Target, a cupin type-2 domain-containing protein from a Candidatus Bathyarchaeota archaeon: MTKLGIQVIEPETVIATDGVEDAVIDSVSNGATDTRGLSISVVRFPRGIRRPWSSHPQDQYAWIISGTGVIASEDGEVKLTSGTLVFIPANTMHQHGASYEAAMTQLSIIGGDKPRDTRLSFF

Starting design, an 86-residue minibinder: MLTVWFVIDLDKPDSGKAFVFNDGKELIAVEELSKEKVEKLLKLVEKVEEGKEKEVEFEGRRVLIRWREFKSVVSRDALIRFEILD

Here is the predicted structure of the unmutated complex.
Amino acid sequence: MTKLGIQVIEPETVIATDGVEDAVIDSVSNGATDTRGLSISVVRFPRGIRRPWSSHPQDQYAWIISGTGVIASEDGEVKLTSGTLVFIPANTMHQHGASYEAAMTQLSIIGGDKPRDTRLSFF
Amino acid sequence: MLTVWFVIDLDKPDSGKAFVFNDGKELIAVEELSKEKVEKLLKLVEKVEEGKEKEVEFEGRRVLIRWREFKSVVSRDALIRFEILD
């Protein structure tokens, strides 16, 4: 860390536990998110691995650093090449993953000022 | 009017998730589904052609149901959408 508040951040790997073969998440520390509400991570997907379908109240950007990604929505799925930026609007049902042909690494940025509140029961 | 999306792994249909949205598509809750609820939902979708909307009754509510299957190398997922009509 410099005198000017500039920070070099070493990512911390977080084990994703919602599958047998799952993505590896390197969490970037909150120093890179001095603006409120940003979560930043590097997510590494082995070939053919997908995260569970999800939705959240924050907008999300995903930059495909390497490999071939897949993004799915209720309208179908699209393959994503490296160098592609994906915008996922708040409250959209979506699924991230790597294509069958290649592992994929993405930079994920989830932002906005709304908290994730998941504890209301409806059914 | 509420919308609920259910996600069920068709190859492991003993659990699942419900994503609950209000009128403006705002996510207000995420719930784990019991095996009993998953079984009822899957029985219901057997009566609905994939990709088509149908009005049905589910647990005392009138709902408009639509569903699709999404396949990957690791899972087959049913995405089921309810619009709660009452």

The site combines target loop residues, including Gly48 to Arg50, Trp53 to Ser55, Glu74, Asp75, Asn91, Met93 and Tyr100, with strand residues such as Ala72 and Gly76. It offers aromatic and sulfur-containing side chains for packing, alongside charged groups and backbone atoms for polar bonds.

Every structure and binding effect here comes from computation, so each is a plausible guess and none is a measurement. Each round tests a mutation in the template, meaning the best binder design so far.

## Round 1: F21Y

Will the target be bound less tightly after F21Y?

Prediction: Yes, less tightly. In the template, Phe21 sits on the binder's second strand and packs against the target's Ser55, Asn91 and Met93. The tyrosine variant cannot be placed on the target with confidence, so its contacts are unknown. Tyrosine adds only a hydroxyl, which may lack either room or a hydrogen-bond partner here. Phe21 stays.

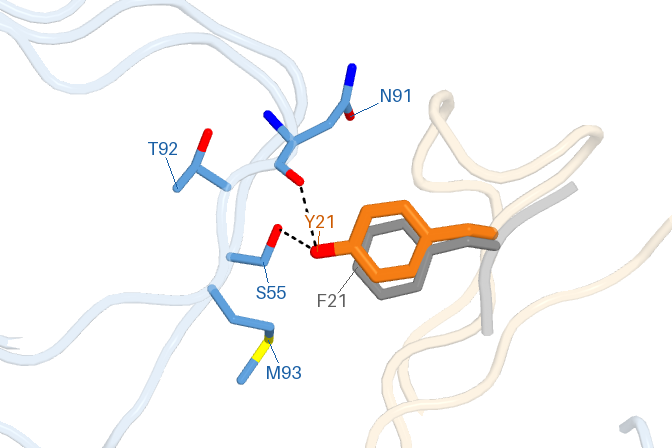
F21Y beside the target's Ser55, Asn91, Thr92 and Met93, with the old side chain in gray, the new one in orange and target residues in blue. These views use one predicted model apiece and draw its polar contacts as dashes; the text follows the consensus of the predictions, so the two can differ.

## Round 2: V73T

Is the V73T variant worth synthesizing if my goal is tighter binding?

Prediction: Probably not; binding looks unchanged. Val73, in a binder loop, rests against the target's Gly48 and Tyr100. Threonine has a similar branched shape, keeps that packing and adds a hydrogen bond to the Gly48 backbone. The new bond may only repay the cost of taking a hydroxyl out of water. The template keeps valine.

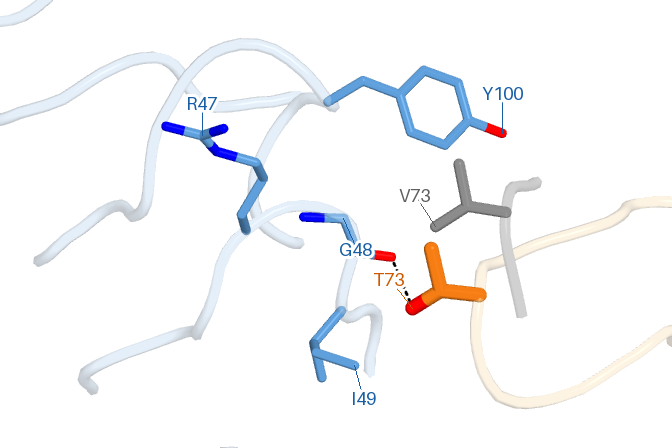
V73T with the target's Arg47, Gly48, Ile49 and Tyr100.

## Round 3: L79F

Is it correct to say that the L79F variant outperforms the template in binding the target?

Prediction: Incorrect; it underperforms. Leu79, on the binder's sixth strand, packs against the target's Trp53. An aromatic ring can be a good neighbor for tryptophan, but this variant has no dependable modelled arrangement. The larger, flatter side chain may fit poorly in the space leucine fills. Leu79 is retained.

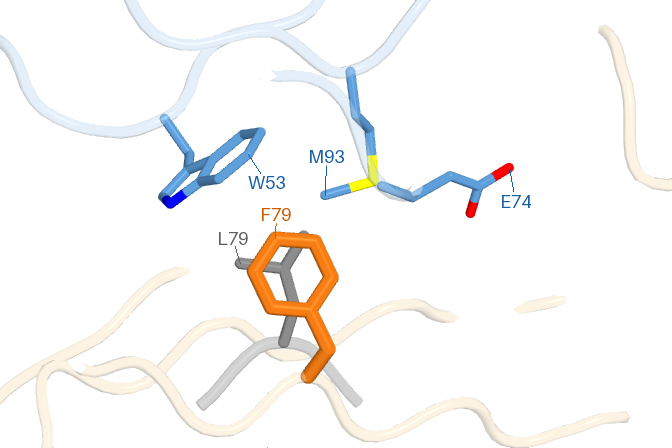
L79F near the target's Trp53, Glu74 and Met93.

## Round 4: R68K

What is your verdict on R68K: a help, a hindrance, or neither for binding the target?

Prediction: A help. Arg68, on the binder's fifth strand, hydrogen-bonds to the backbone of the target's Glu74. Lysine gives up that bond and only grazes Glu74, so the contacts do not explain the gain. One possibility is that a slimmer side chain fits more easily while keeping a positive charge near the target's acidic Glu74 and Asp75. R68K enters the template.

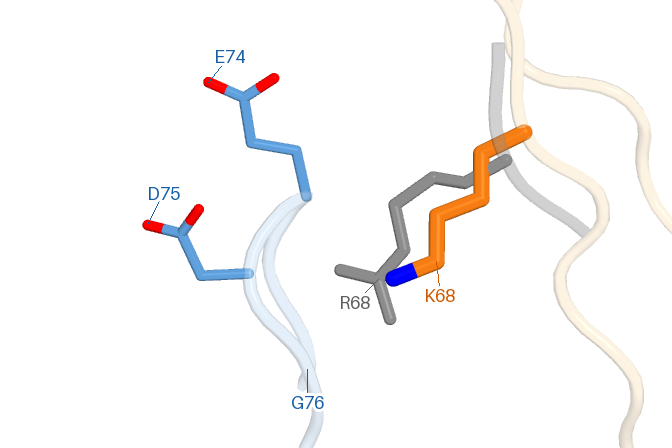
R68K alongside the target's Glu74, Asp75 and Gly76.

## Round 5: K68H

I am thinking about K68H for the binder. Is it worth it?

Prediction: Probably not; binding is expected to fall. The binder's Lys68 makes only glancing contact with the target's Glu74, yet with histidine the position of the binder becomes uncertain. Histidine is shorter, stiffer and mostly uncharged at neutral pH, so lysine's reach or charge may matter more than its light contact suggests. Lys68 remains.

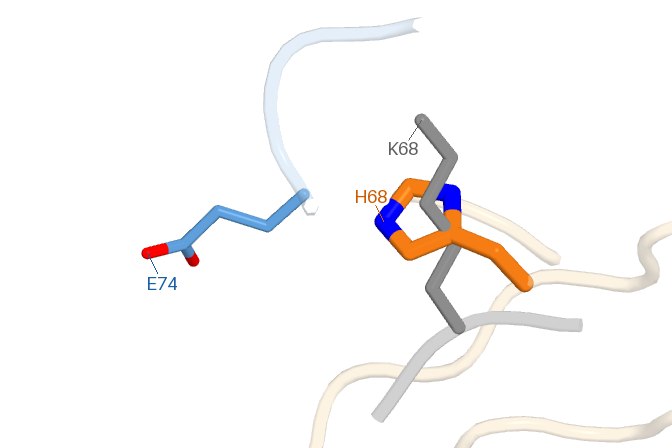
K68H next to the target's Glu74.

## Round 6: E31F

How would you classify the effect of E31F on interface affinity: enhancing, neutral, or detrimental?

Prediction: Detrimental. Glu31 lies on the binder's third strand. In the starting design it hydrogen-bonds to the target's Ser121 and the backbone of Phe122 and Phe123, but in the current template it has no lasting contact with the target. Phenylalanine yields no trustworthy complex, leaving the cause unclear. A nonpolar ring may be a poor substitute for an acid that is comfortable in water. The template is unchanged.

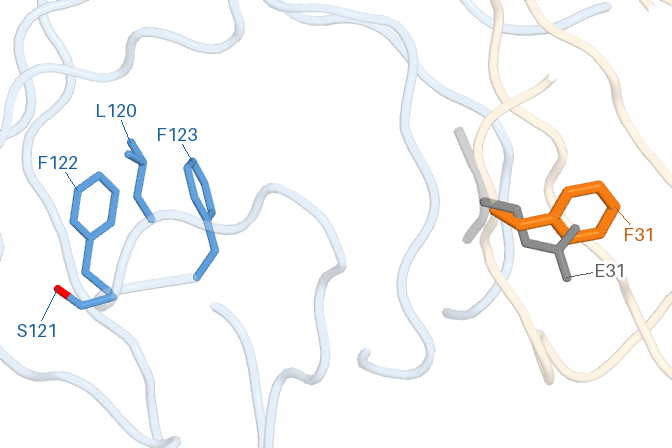
E31F with the target's Leu120, Ser121, Phe122 and Phe123.

## Round 7: E31D

Will the target be bound less tightly after E31D?

Prediction: No, about equally tightly. Where the binder's Glu31 has no stable partner, aspartate brushes Arg119, Leu120 and Ser121 in the target's C-terminal tail. The neighboring binder residue Glu32 also comes to pack against Arg119. These additions bring no net benefit, and keeping the negative charge may be why the shorter side chain is tolerated. Glu31 stays.

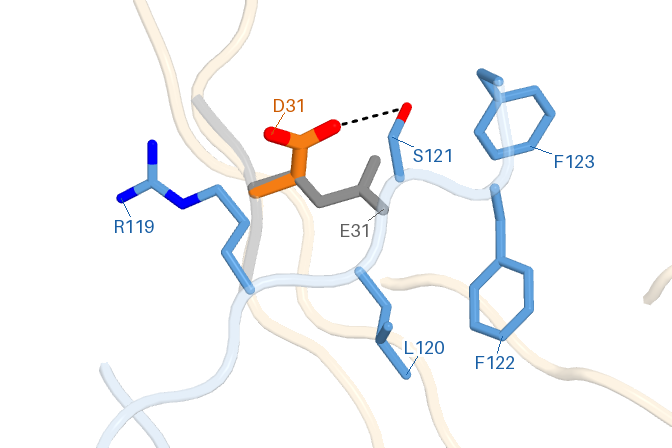
E31D beside target residues Arg119 through Phe123.

## Round 8: K68E

Is the K68E variant worth synthesizing if my goal is tighter binding?

Prediction: No, it probably binds worse. The binder's Lys68 lightly touches the target's Glu74, and glutamate reverses the charge next to that acid. No reliable binding geometry emerges, but repulsion is a reasonable inference. Both positively charged residues seen at this position fare better than histidine or glutamate does relative to lysine, in that each supports a defined contact with Glu74. The template keeps Lys68.

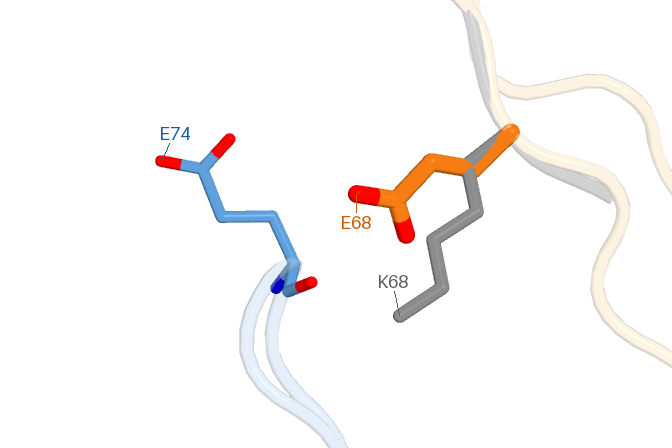
K68E near the target's Glu74, with the variant laid onto the earlier design's pose.

## Round 9: L27P

Is it correct to say that the L27P variant outperforms the template in binding the target?

Prediction: Incorrect; it underperforms by a wide margin. Leu27, in a binder loop, packs against the target's Ser55 and His56, and its backbone hydrogen-bonds to the target's Asn91. The proline variant finds no convincing placement. Proline lacks a backbone NH and restricts how the chain can bend, so it could disrupt both the bond and the loop shape that supports the packing. Leu27 is kept.

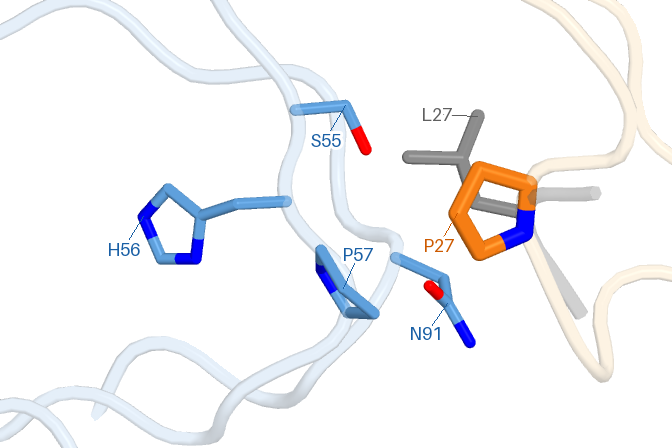
L27P among the target's Ser55, His56, Pro57 and Asn91.

## Round 10: L79K

Would you call L79K a help, a hindrance, or neither for binding the target?

Prediction: A hindrance, and a large one. The binder's Leu79 offers a compact nonpolar surface to the target's Trp53, whereas the lysine variant cannot be positioned reliably. Lysine can pair with aromatic rings, but here it may bring a charge into a sheltered spot while losing leucine's branched shape. Together with L79F, this suggests that both shape and hydrophobicity count. Leucine stays.

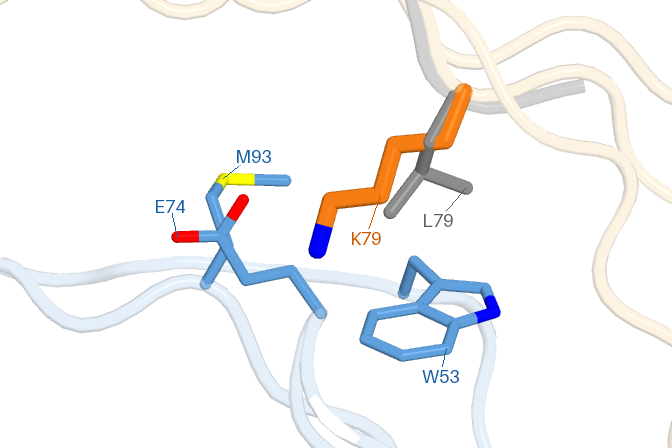
L79K with the target's Trp53, Glu74 and Met93, the variant laid onto the earlier design's pose.

## Round 11: E31L

What about E31L for the binder? Is it worth making?

Prediction: Probably not; a drop in binding is expected. The binder's Glu31 has no persistent target contact to lose, and the leucine variant's arrangement is too uncertain to read. Leucine is close to glutamate in size, so the loss of charge or polarity seems a likelier cause than bulk. The mutation is set aside.

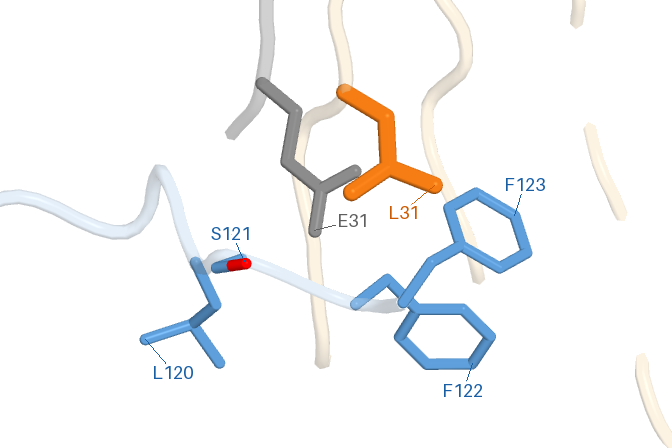
E31L near the target's Leu120, Ser121, Phe122 and Phe123.

## Round 12: E31Y

Is the effect of E31Y on interface affinity enhancing, neutral, or detrimental?

Prediction: Detrimental. Unlike the binder's largely unengaged Glu31, tyrosine skims the target's Arg119, Phe122 and Phe123. The binder's Phe58, Phe82 and Ile84 also gain packing against Phe123. These extra contacts do not account for the decline, and they show that touching more of the target's tail need not improve a design. Glu31 is retained.

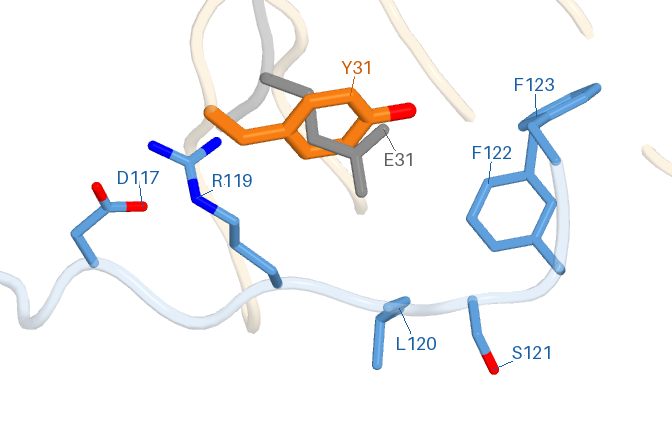
E31Y with the target's Asp117 and Arg119 through Phe123.

## Round 13: E31R

Will the target be bound less tightly after E31R?

Prediction: Yes, less tightly. The binder's Glu31 holds no steady contact, while arginine hydrogen-bonds to the backbone of the target's Thr118 and Leu120 and packs against Arg119 and Leu120. The binder's Phe58 and Phe82 also meet the target's Phe123. Again, the added contacts leave the loss unexplained. Every replacement that removes the acid here fares worse, while aspartate holds level, so negative charge appears useful, perhaps because the target's Arg119 is nearby. Glutamate stays.

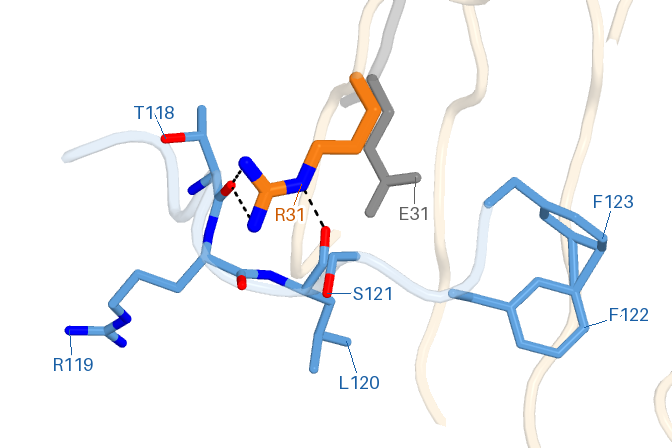
E31R alongside target residues Thr118 through Phe123.

## Round 14: V74Q

Is the V74Q variant worth synthesizing if my goal is tighter binding?

Prediction: Yes, it is likely worth it. Val74, in a binder loop, only just reaches the target's Gly48, Ile49 and Arg50. Glutamine packs against Ile49 and Arg50 and hydrogen-bonds to the Arg50 backbone. Its extra length probably closes a gap, and its amide can pair with backbone atoms in a way valine's side chain cannot. V74Q joins R68K in the template.

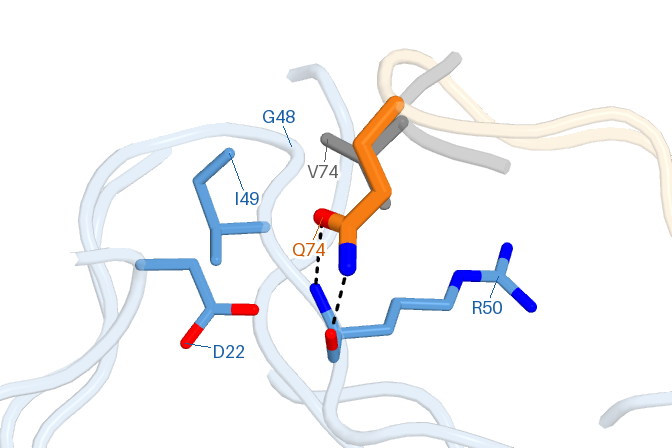
V74Q with the target's Asp22, Gly48, Ile49 and Arg50.

## Round 15: W5Y

Is it correct to say that the W5Y variant outperforms the template in binding the target?

Prediction: Correct; it outperforms the template. Trp5, on the binder's first strand, packs against the target's Glu74 and Met93. Tyrosine preserves that packing and adds a hydrogen bond to Glu74, a natural pairing for a hydroxyl and an acid.

Other contacts shift too. The binder's Arg66 gains a salt bridge with the target's Asp75, and Lys68 packs against the same residue. The binder's Phe70 trades packing on the target's Glu74 for Ala72, while Leu27 loses touch with the target's His56. The gain may reflect the new hydrogen bond, this resettling, or both. W5Y is carried forward.

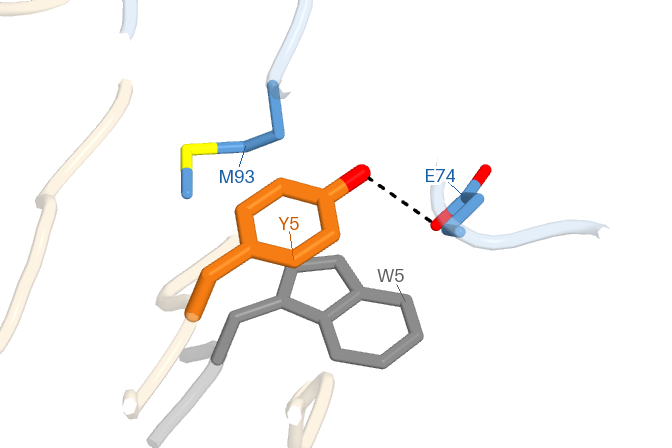
W5Y beside the target's Glu74 and Met93.

## Round 16: I28V

What is your verdict on I28V: a help, a hindrance, or neither for binding the target?

Prediction: Neither, really. Position 28, on the binder's third strand, makes no sustained contact with the target as either isoleucine or valine. Both are branched, nonpolar residues that suit strands, so removing one carbon probably disturbs little. The template keeps Ile28.

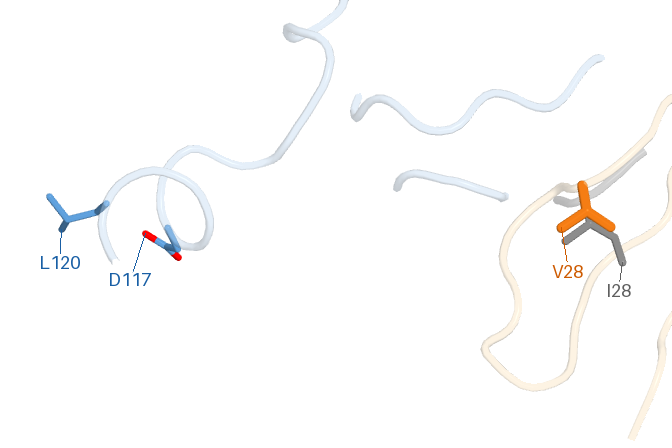
I28V with the target's Asp117 and Leu120.

## Round 17: F19L

I am considering F19L for the binder. Is it worth it?

Prediction: Probably not; weaker binding is expected. Phe19, on the binder's second strand, packs against the target's Ser54 and Met93. Leucine keeps only the Met93 contact, and the binder's Leu27 loses both its packing on the target's Ser55 and its backbone hydrogen bond to Asn91. The broad ring seems to help seat this whole edge of the interface. Phe19 stays.

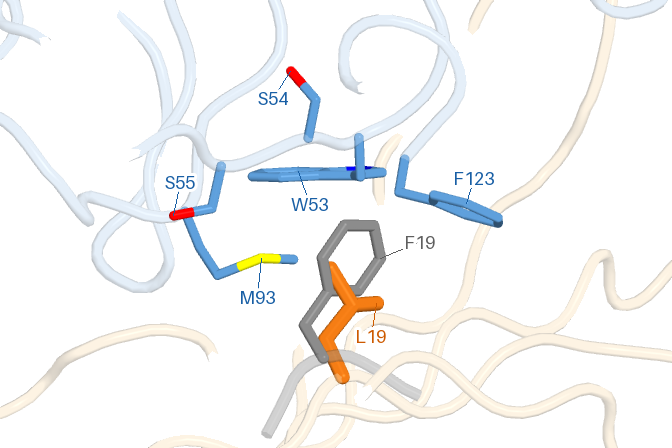
F19L among the target's Trp53, Ser54, Ser55, Met93 and Phe123.

## The resulting design

The best design carries W5Y, R68K and V74Q. It is predicted to bind far better than the starting design, with a confidently modelled interface.

Final sequence: MLTVYFVIDLDKPDSGKAFVFNDGKELIAVEELSKEKVEKLLKLVEKVEEGKEKEVEFEGRRVLIRWKEFKSVQSRDALIRFEILD

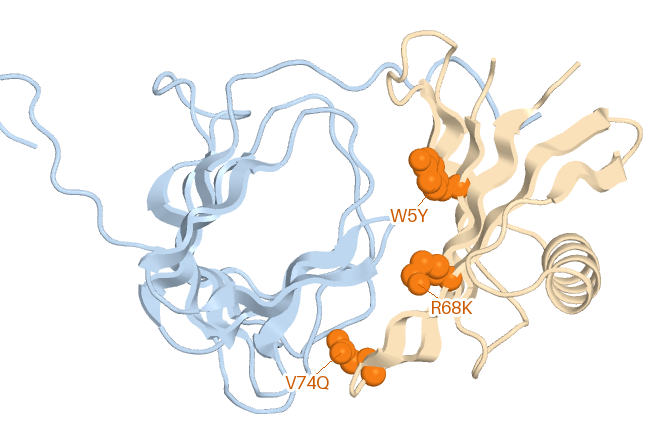
The whole final complex, with the target in pale blue, the binder in pale orange and side chains that differ from the start as orange spheres.

## What this target wants

The predictions favor well-fitted nonpolar packing around the target's Trp53 and Met93. The binder's Val7, Phe70, Asp77 and Leu79 contact Trp53, and leucine is preferred at 79 over phenylalanine or lysine. Against Met93, the preferred binder residues are tyrosine at 5, whose hydroxyl also bonds to the target's Glu74, and phenylalanine at 19 and 21. The binder's Leu27 adds packing on Ser55 and a backbone bond to Asn91.

Near the target's acidic Glu74 and Asp75, the predictions favor positive charge. The binder's Arg81 and Arg66 form salt bridges with them, and lysine is the best residue tried at 68. The target's Gly48 to Arg50 loop offers backbone hydrogen bonds, taken up by the binder's Lys71, Val73 and Gln74, while the binder's Ser72 bonds to Tyr100. Valine or threonine serves at 73, and the longer, polar glutamine is favored over valine at 74.

The predictions argue against proline at binder position 27 and lysine at 79 most strongly, and also against leucine at 19, tyrosine at 21, and histidine or glutamate at 68. They favor keeping an acid at 31, where replacements that add contacts with the target's tail bring no expected gain.